User: The target is a RelE/ParE family toxin of a type II toxin-antitoxin system from Acidimicrobiales: MPTRSVRLRERAAADIDRAVDFYLAEADTEVALRFVDAVARAVGQISRSPQSGSLQFSYELEIPGLRVRPLARFPYLVFYVVVDDVVDVWRILHTRRDIPSAIGDQIGT
My starting binder is a nanobody: QVQLVESGGALVQPGGSLRLSCAASGFTSKIVKMRWYRQAPGKEREWVAGMNLVVGGTSYEDSVKGRFTISRDDARNTVYLQMNSLKPEDTAVYYCNVLSDGDYWGQGTQVTVSS

Predicted complex (target, then binder):
């Protein structure tokens, strides 16, 4: 089963770091490690089935091809597009964030 | 048993470059993240750069983007911080941090940017 290459944009990598630090401070190391595992599983699923993510934000935000996939057991969403057989992960955002505002910073890259 | 050994801190002139190293040893569990933090005198410790070894990706604090680069030597389990275009405000003790089965910290290495 060939998997697609996955690239995390710097913002997405920073999103993970902020969430890890949040869970380290507000819960414990075990919860922080489970969060990283949930991200790894979501990225793995996207790599194997990149078209499986929801397009629910694509129309609203006017970003064709923007897909979203939730993390298992954590209130976070993985935002990505597929470009030339590469999965480009834009952000990993808490479900309670102002999604339009947070994503708007990515359009100008 | 677990050890983090930082090196490379020095006194350097503004505009200069340094490379910091953090050698990780004694880990029996998978290393998940490797990060650099710094603490200037009288200030809170702040995150500088990070690398996730499970999902991939690197990230940087805004004031160091384009000047600092985090990298890794898989064979030696060592993470580096290449620091270019150094400024006096980069003066700090730089700490290596590793997330594995716990959250581990090195002792720090002093970087001083001064004429």
Where does it sit?

Expert: On a mostly helical face. The structures and binding changes here all come from a computational model, not from measurement. Numbering is sequential along each chain, rather than by an antibody scheme.

The target offers a hydrophobic stretch including Val20, Leu24, Leu33, Val36, Val39 and Ala40, beside the acidic Glu10, Asp17 and Asp21. The binder meets the hydrophobic part with Val32 in CDR1, Val54 and Val55 in CDR2, and Leu99 and Asp103 in CDR3. Its Lys65, Lys33 and Arg35 form salt bridges with those three acids, respectively.

User: The first round edits the binder with V32M, R35N and G102Q. What happens?

Expert: It is a poorer predicted binder. Binder Val32 packs against target Leu33 and Val36, and neutral Asn cannot reproduce Arg35's salt bridge to target Asp21. Either change could matter, but the variant has no reliable pose to inspect. The start remains the working design.

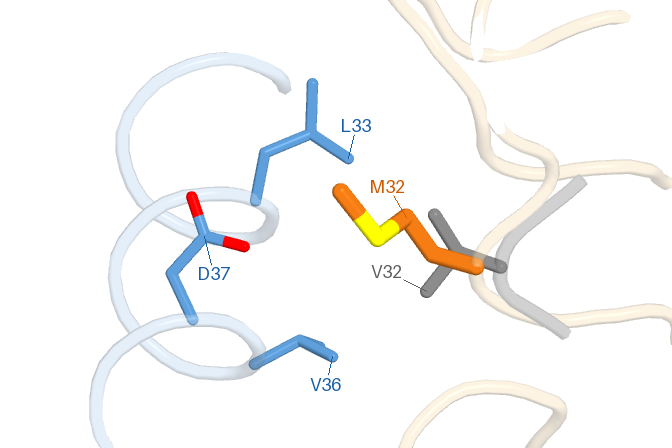
V32M near target Leu33, Val36 and Asp37, with the old side chain gray, the new one orange and target residues blue. Here and below, any dashes link polar atoms that lie close in one sampled model; the discussion ignores those that don't recur across predictions.

User: What about G57M, T58K and G102Y?

Expert: That combination underperforms badly in silico, with no dependable placement. The original residues only graze the target, at Glu10, Ala13 and Thr29. Larger side chains may not fit there.

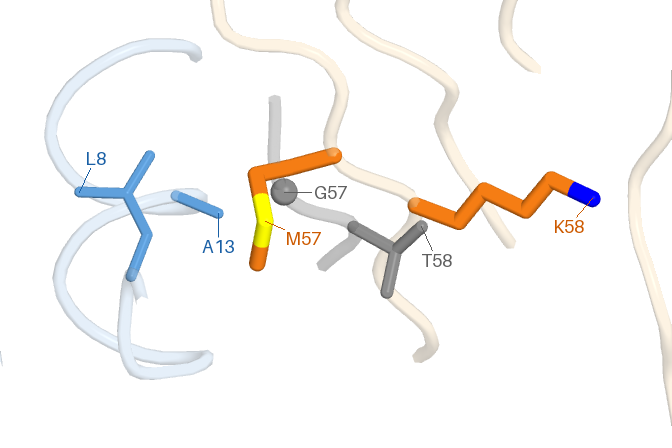
G57M and T58K near target Leu8 and Ala13.

User: And L99M with S100Y, in CDR3?

Expert: The result is a much poorer predicted binder. Binder Leu99 rests on target Leu33, which Ser100 just brushes. Flexible Met and bulky Tyr might disturb that fit, though their positions are uncertain.

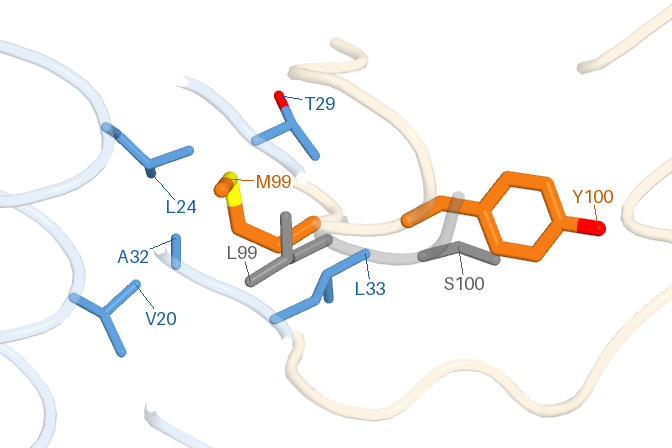
L99M and S100Y, overlaid on the earlier pose, near target Leu24, Thr29 and Leu33.

User: How do R35P and L99I fare?

Expert: They underperform heavily in silico, and no clear pose emerges. Proline removes the charge paired with target Asp21 and may distort the binder's backbone, while Ile reshapes the side chain facing target Leu33.

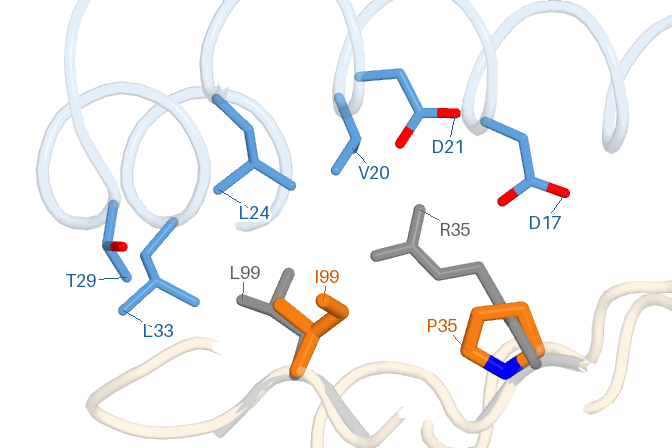
R35P and L99I, overlaid on the earlier pose, near target Asp21 and Leu33.

User: Next come R35H, V54I and V55S.

Expert: This is a far poorer predicted binder, with no trustworthy pose. Mostly neutral His is an unlikely substitute in the salt bridge to target Asp21. The two binder valines cover target Val36, Val39 and Ala40, a surface that small, polar Ser probably suits less well.

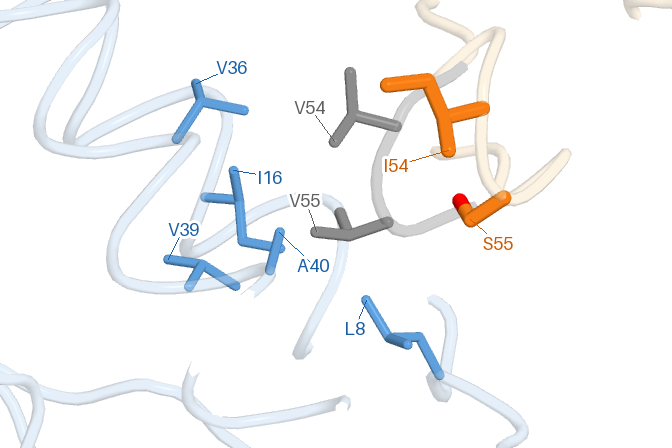
V54I and V55S, overlaid on the earlier pose, near target Val36, Val39 and Ala40.

User: What do K33I, N52L and L53V do?

Expert: They make a better predicted binder, which becomes the working design. Binder Leu52 packs on target Ala13 and Ile16, where Asn made only glancing contact with Ile16 and Val36. Ile33 keeps the contact with target Val20 but gives up Lys33's salt bridge to Asp17, an acid that binder Arg35 now picks up. Position 53 has no steady contact either way.

The added hydrophobic packing plausibly outweighs two other losses: binder Val54's packing on target Val36, and binder Ser59's hydrogen bond to target Asp17. No edit can be credited alone.

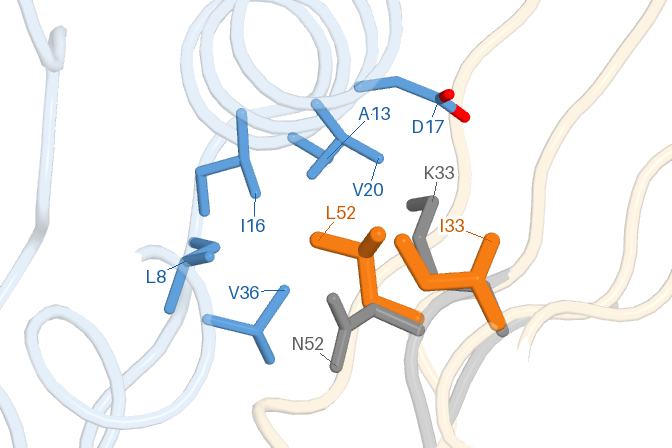
K33I and N52L near target Ala13, Ile16, Asp17 and Val20.

User: From there, what about T58Y and S59D?

Expert: The pair underperforms sharply in silico and cannot be placed with confidence. Binder Ser59 lies against target Ala13 and Ala14, so Asp may bring negative charge too near target Glu10 and Asp17. Tyr also adds bulk where Thr58 hardly makes contact.

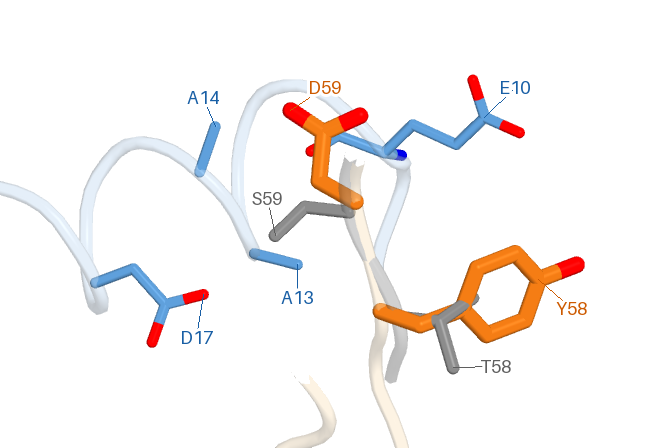
T58Y and S59D near target Glu10, Ala13, Ala14 and Asp17.

User: And L52H with D101T?

Expert: Predicted binding is about level, so the working design stays. Binder His52 keeps Leu's packing on target Ala13 and Ile16 and adds hydrogen bonds to Asp17 and the Ala13 backbone. Binder Ser59 regains its bond to target Asp17, while position 101 remains peripheral. The new bonds may only repay the cost of taking polar groups out of water.

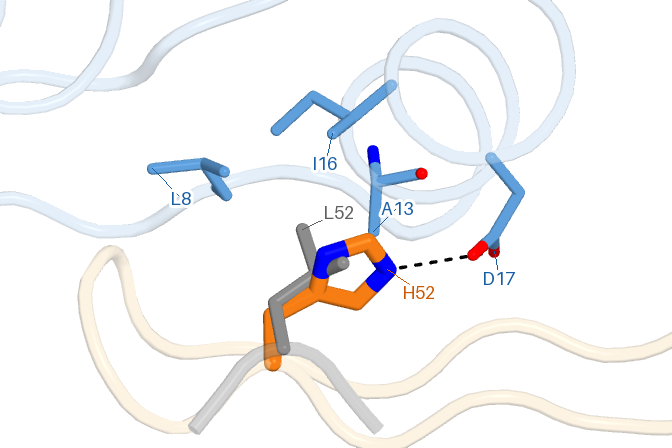
L52H near target Ala13, Ile16 and Asp17.

User: How about L52F, S100R and G102Y?

Expert: That gives a much poorer predicted binder with an unresolved pose. Phe may be too large for Leu52's place against target Ala13 and Ile16, but the bigger CDR3 residues near target Leu33 and Thr29 could equally be responsible.

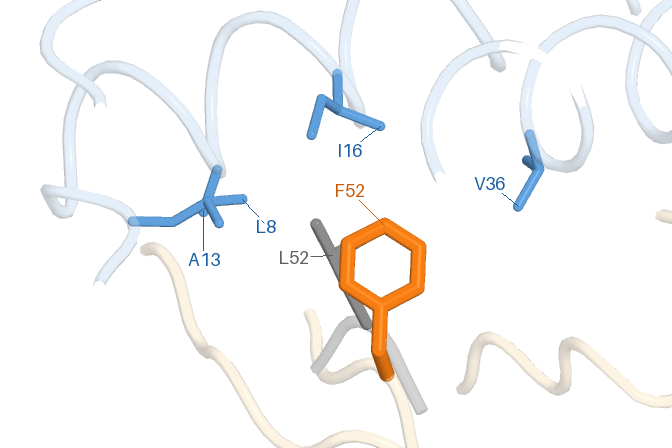
L52F, overlaid on the earlier pose, near target Ala13 and Ile16.

User: What follows from V32Y, G57A and D101T?

Expert: The variant underperforms by a wide margin in silico, without a convincing pose. D101T appears harmless in the earlier pairing, so suspicion falls on Tyr crowding Val32's spot against target Leu33 and Val36, or Ala restricting the loop near target Ala13.

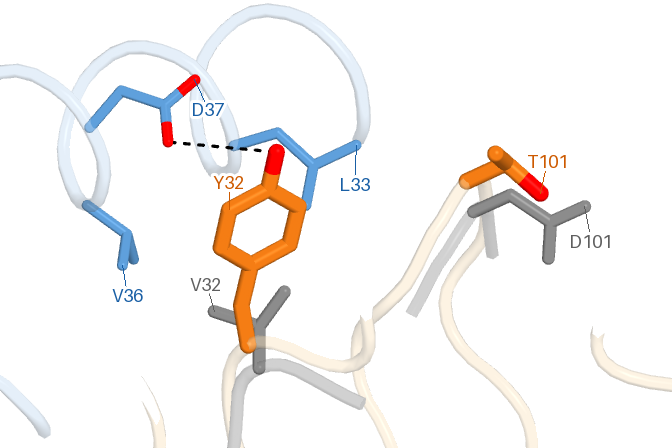
V32Y and D101T, with target Leu33, Val36 and Asp37.

User: Take I33V, L52Y and G56F.

Expert: Together they make a far poorer predicted binder, and its placement is unclear. Val shortens the side chain touching target Val20, while large rings replace Leu52 beside target Ile16 and Gly56 beside target Leu8. Crowding is one possible cause.

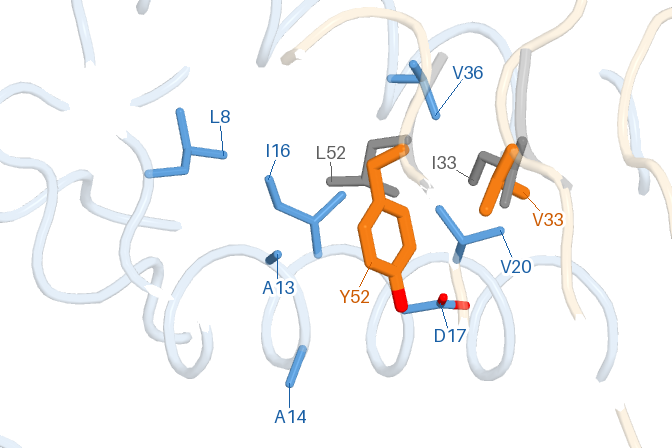
I33V and L52Y, overlaid on the earlier pose, near target Ala13, Ile16 and Val20.

User: And R35F with G57L?

Expert: This underperforms severely in silico, with no reliable pose. Binder Arg35 bridges both target Asp17 and Asp21 in the working design, and Phe can pair with neither. Leu also adds bulk beside target Ala13.

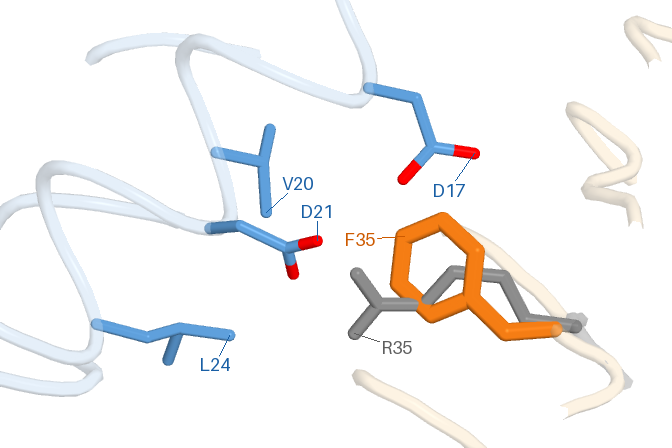
R35F, overlaid on the earlier pose, near target Asp17 and Asp21.

User: What about I33N, G50R and D103R?

Expert: It is a poorer predicted binder despite new polar contacts. Binder Asn33 hydrogen-bonds to target Asp17, Arg50 forms a salt bridge with that same acid, and Arg103 pairs with target Asp21. Binder Val54 also returns to target Val36.

However, positions 33 and 103 stop packing on target Val20 and Leu24, binder Ser59 leaves target Ala13 and Ala14, and binder Tyr37 loses a hydrogen bond to target Asp21. Extra charge pairs apparently do not cover these losses.

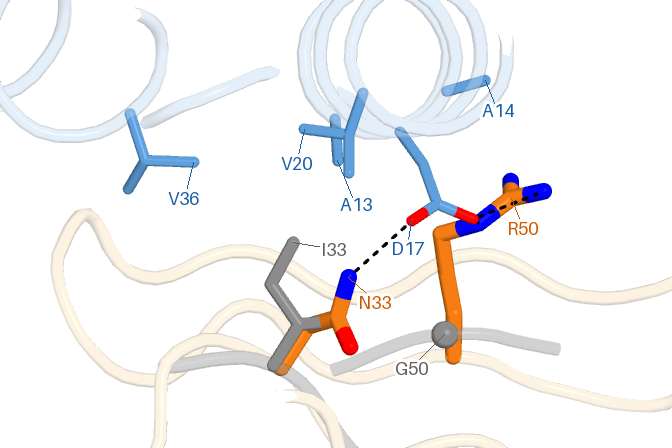
I33N and G50R near target Asp17 and Val20.

User: How do L52Y, V55N and S59A compare?

Expert: They underperform greatly in silico, leaving the pose uncertain. All three alter packing residues: Leu52 on target Ala13 and Ile16, Val55 on target Val39 and Ala40, and Ser59 on target Ala13 and Ala14. Polar Asn seems ill suited to its hydrophobic neighbors.

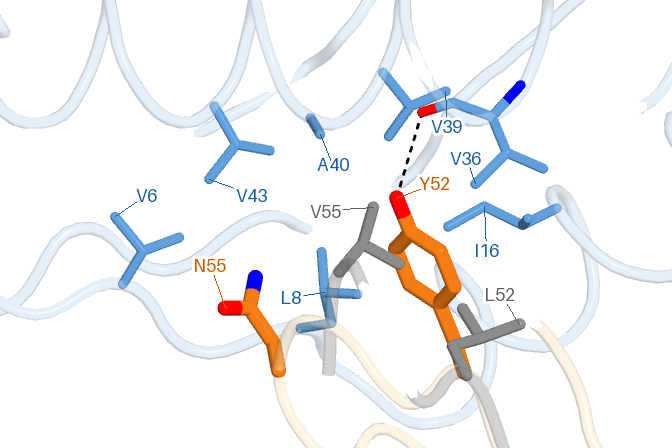
L52Y and V55N near target Ile16, Val39 and Ala40.

User: And V54T with V55I?

Expert: This pair outperforms the working design in silico and replaces it. Binder Val55 packed on target Val39 and Ala40, whereas Ile55 reaches Leu8, Ile16, Val36 and Val39. Position 54 merely shifts a light touch from target Ala40 to Val36. Ile's broader hydrophobic contact is the likelier explanation, though the edits are not tested separately.

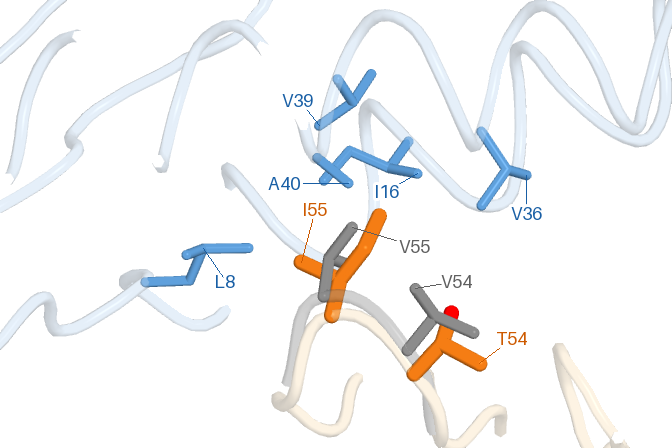
V54T and V55I near target Leu8, Ile16, Val36 and Val39.

User: On that design, what do L52T, G56S and T58D do?

Expert: They yield a much poorer predicted binder. Shorter Thr52 loses Leu's packing on target Ala13 and only skims Ile16 and Val36. Binder Ile55 stops packing on target Val36, and binder Arg35 on target Asp17. Ser56 has no steady contact, and Asp58 sits near the like-charged target Glu10. Loosened packing probably contributes.

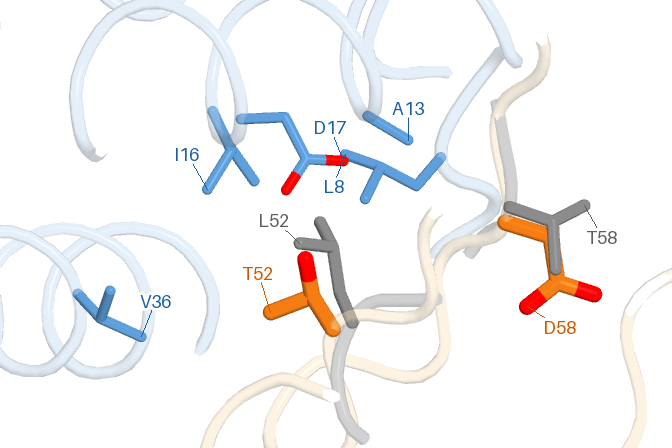
L52T and T58D near target Ala13, Ile16 and Val36.

User: What about L52Q, T54F and S100A?

Expert: The variant underperforms in silico. Binder Gln52 retains packing on target Ala13 and Ile16 and hydrogen-bonds to Asp17 and the Ala13 backbone. Phe54 packs on target Ala40, binder Ser59 gains contacts with target Glu10 and Asp17, and position 100 still just brushes target Leu33. These contacts do not explain the decline.

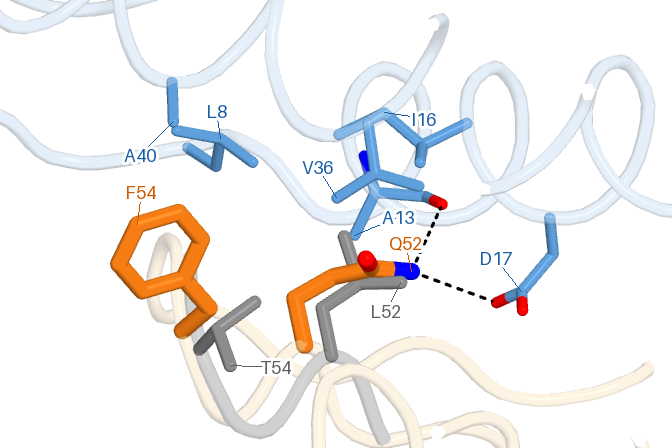
L52Q and T54F near target Ala13, Ile16, Asp17 and Ala40.

User: And L52E with G102A?

Expert: That is a far poorer predicted binder. Binder Glu52 keeps target Ile16 but loses Ala13, and binder Ile55 slips off target Val36. Ala102 grazes target Thr29 just as Gly did. A likely cost is burying negative charge near target Asp17.

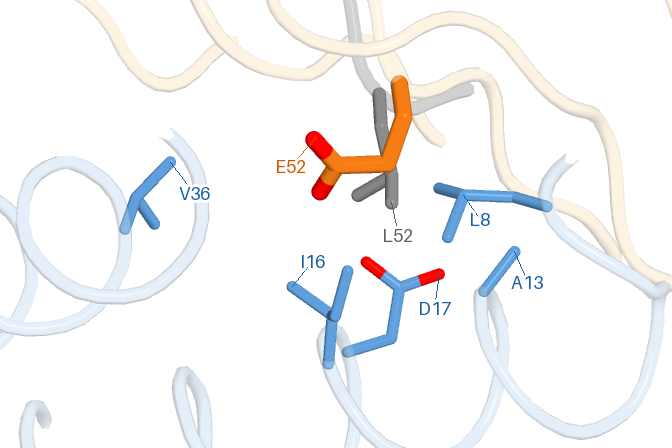
L52E near target Ala13, Ile16 and Asp17.

User: How do G56R and G57D fare?

Expert: They underperform markedly in silico, with no dependable pose. The two binder glycines lightly touch target Leu8 and Ala13, and may give CDR2 a backbone shape that other residues adopt less easily.

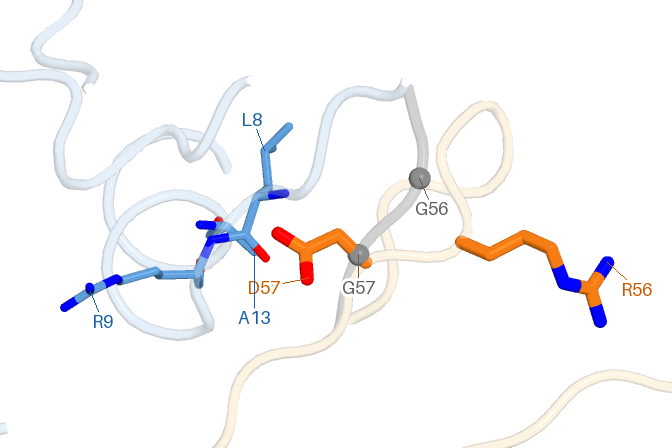
G56R and G57D, overlaid on the earlier pose, near target Leu8, Arg9 and Ala13.

User: Which design comes out best overall?

Expert: The one carrying K33I, N52L, L53V, V54T and V55I: QVQLVESGGALVQPGGSLRLSCAASGFTSKIVIMRWYRQAPGKEREWVAGMLVTIGGTSYEDSVKGRFTISRDDARNTVYLQMNSLKPEDTAVYYCNVLSDGDYWGQGTQVTVSS
It is a far better predicted binder than the start, with a moderately confident interface.

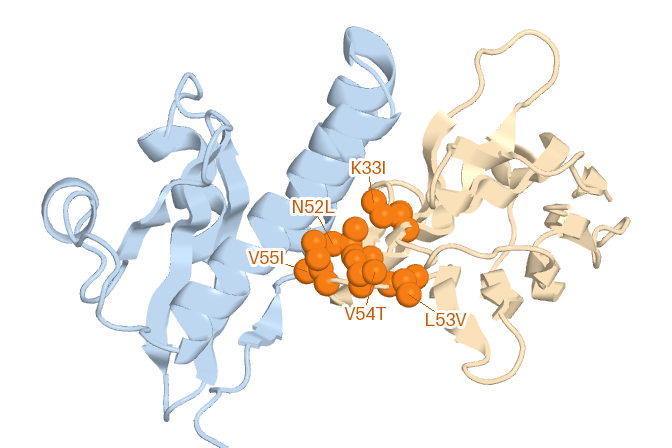
The final complex, with the target pale blue, the binder pale orange and changed side chains as orange spheres.

User: So what does this target want from a binder?

Expert: The predictions favor medium-sized aliphatic side chains on its hydrophobic face. Binder Ile55 spans target Leu8, Ile16, Val36 and Val39, and binder Leu52 covers target Ala13 and Ile16, where His appears comparable. Binder Val32 and Leu99 meet target Leu33, and binder Ile33 meets target Val20.

They also favor keeping positive partners for the acids: binder Arg35 for target Asp17 and Asp21, and binder Lys65 for target Glu10. Binder Tyr37 adds a hydrogen bond to target Asp21, and small Ser59 fits against target Ala13 and Ala14.

The predictions disfavor replacing binder Arg35 or the glycines at 56 and 57, putting acids at 52, 58 or 59, large rings at 32 or 52, or polar residues at 55, and trading packing for extra salt bridges. Since every round combines edits, these preferences at single positions remain inferences.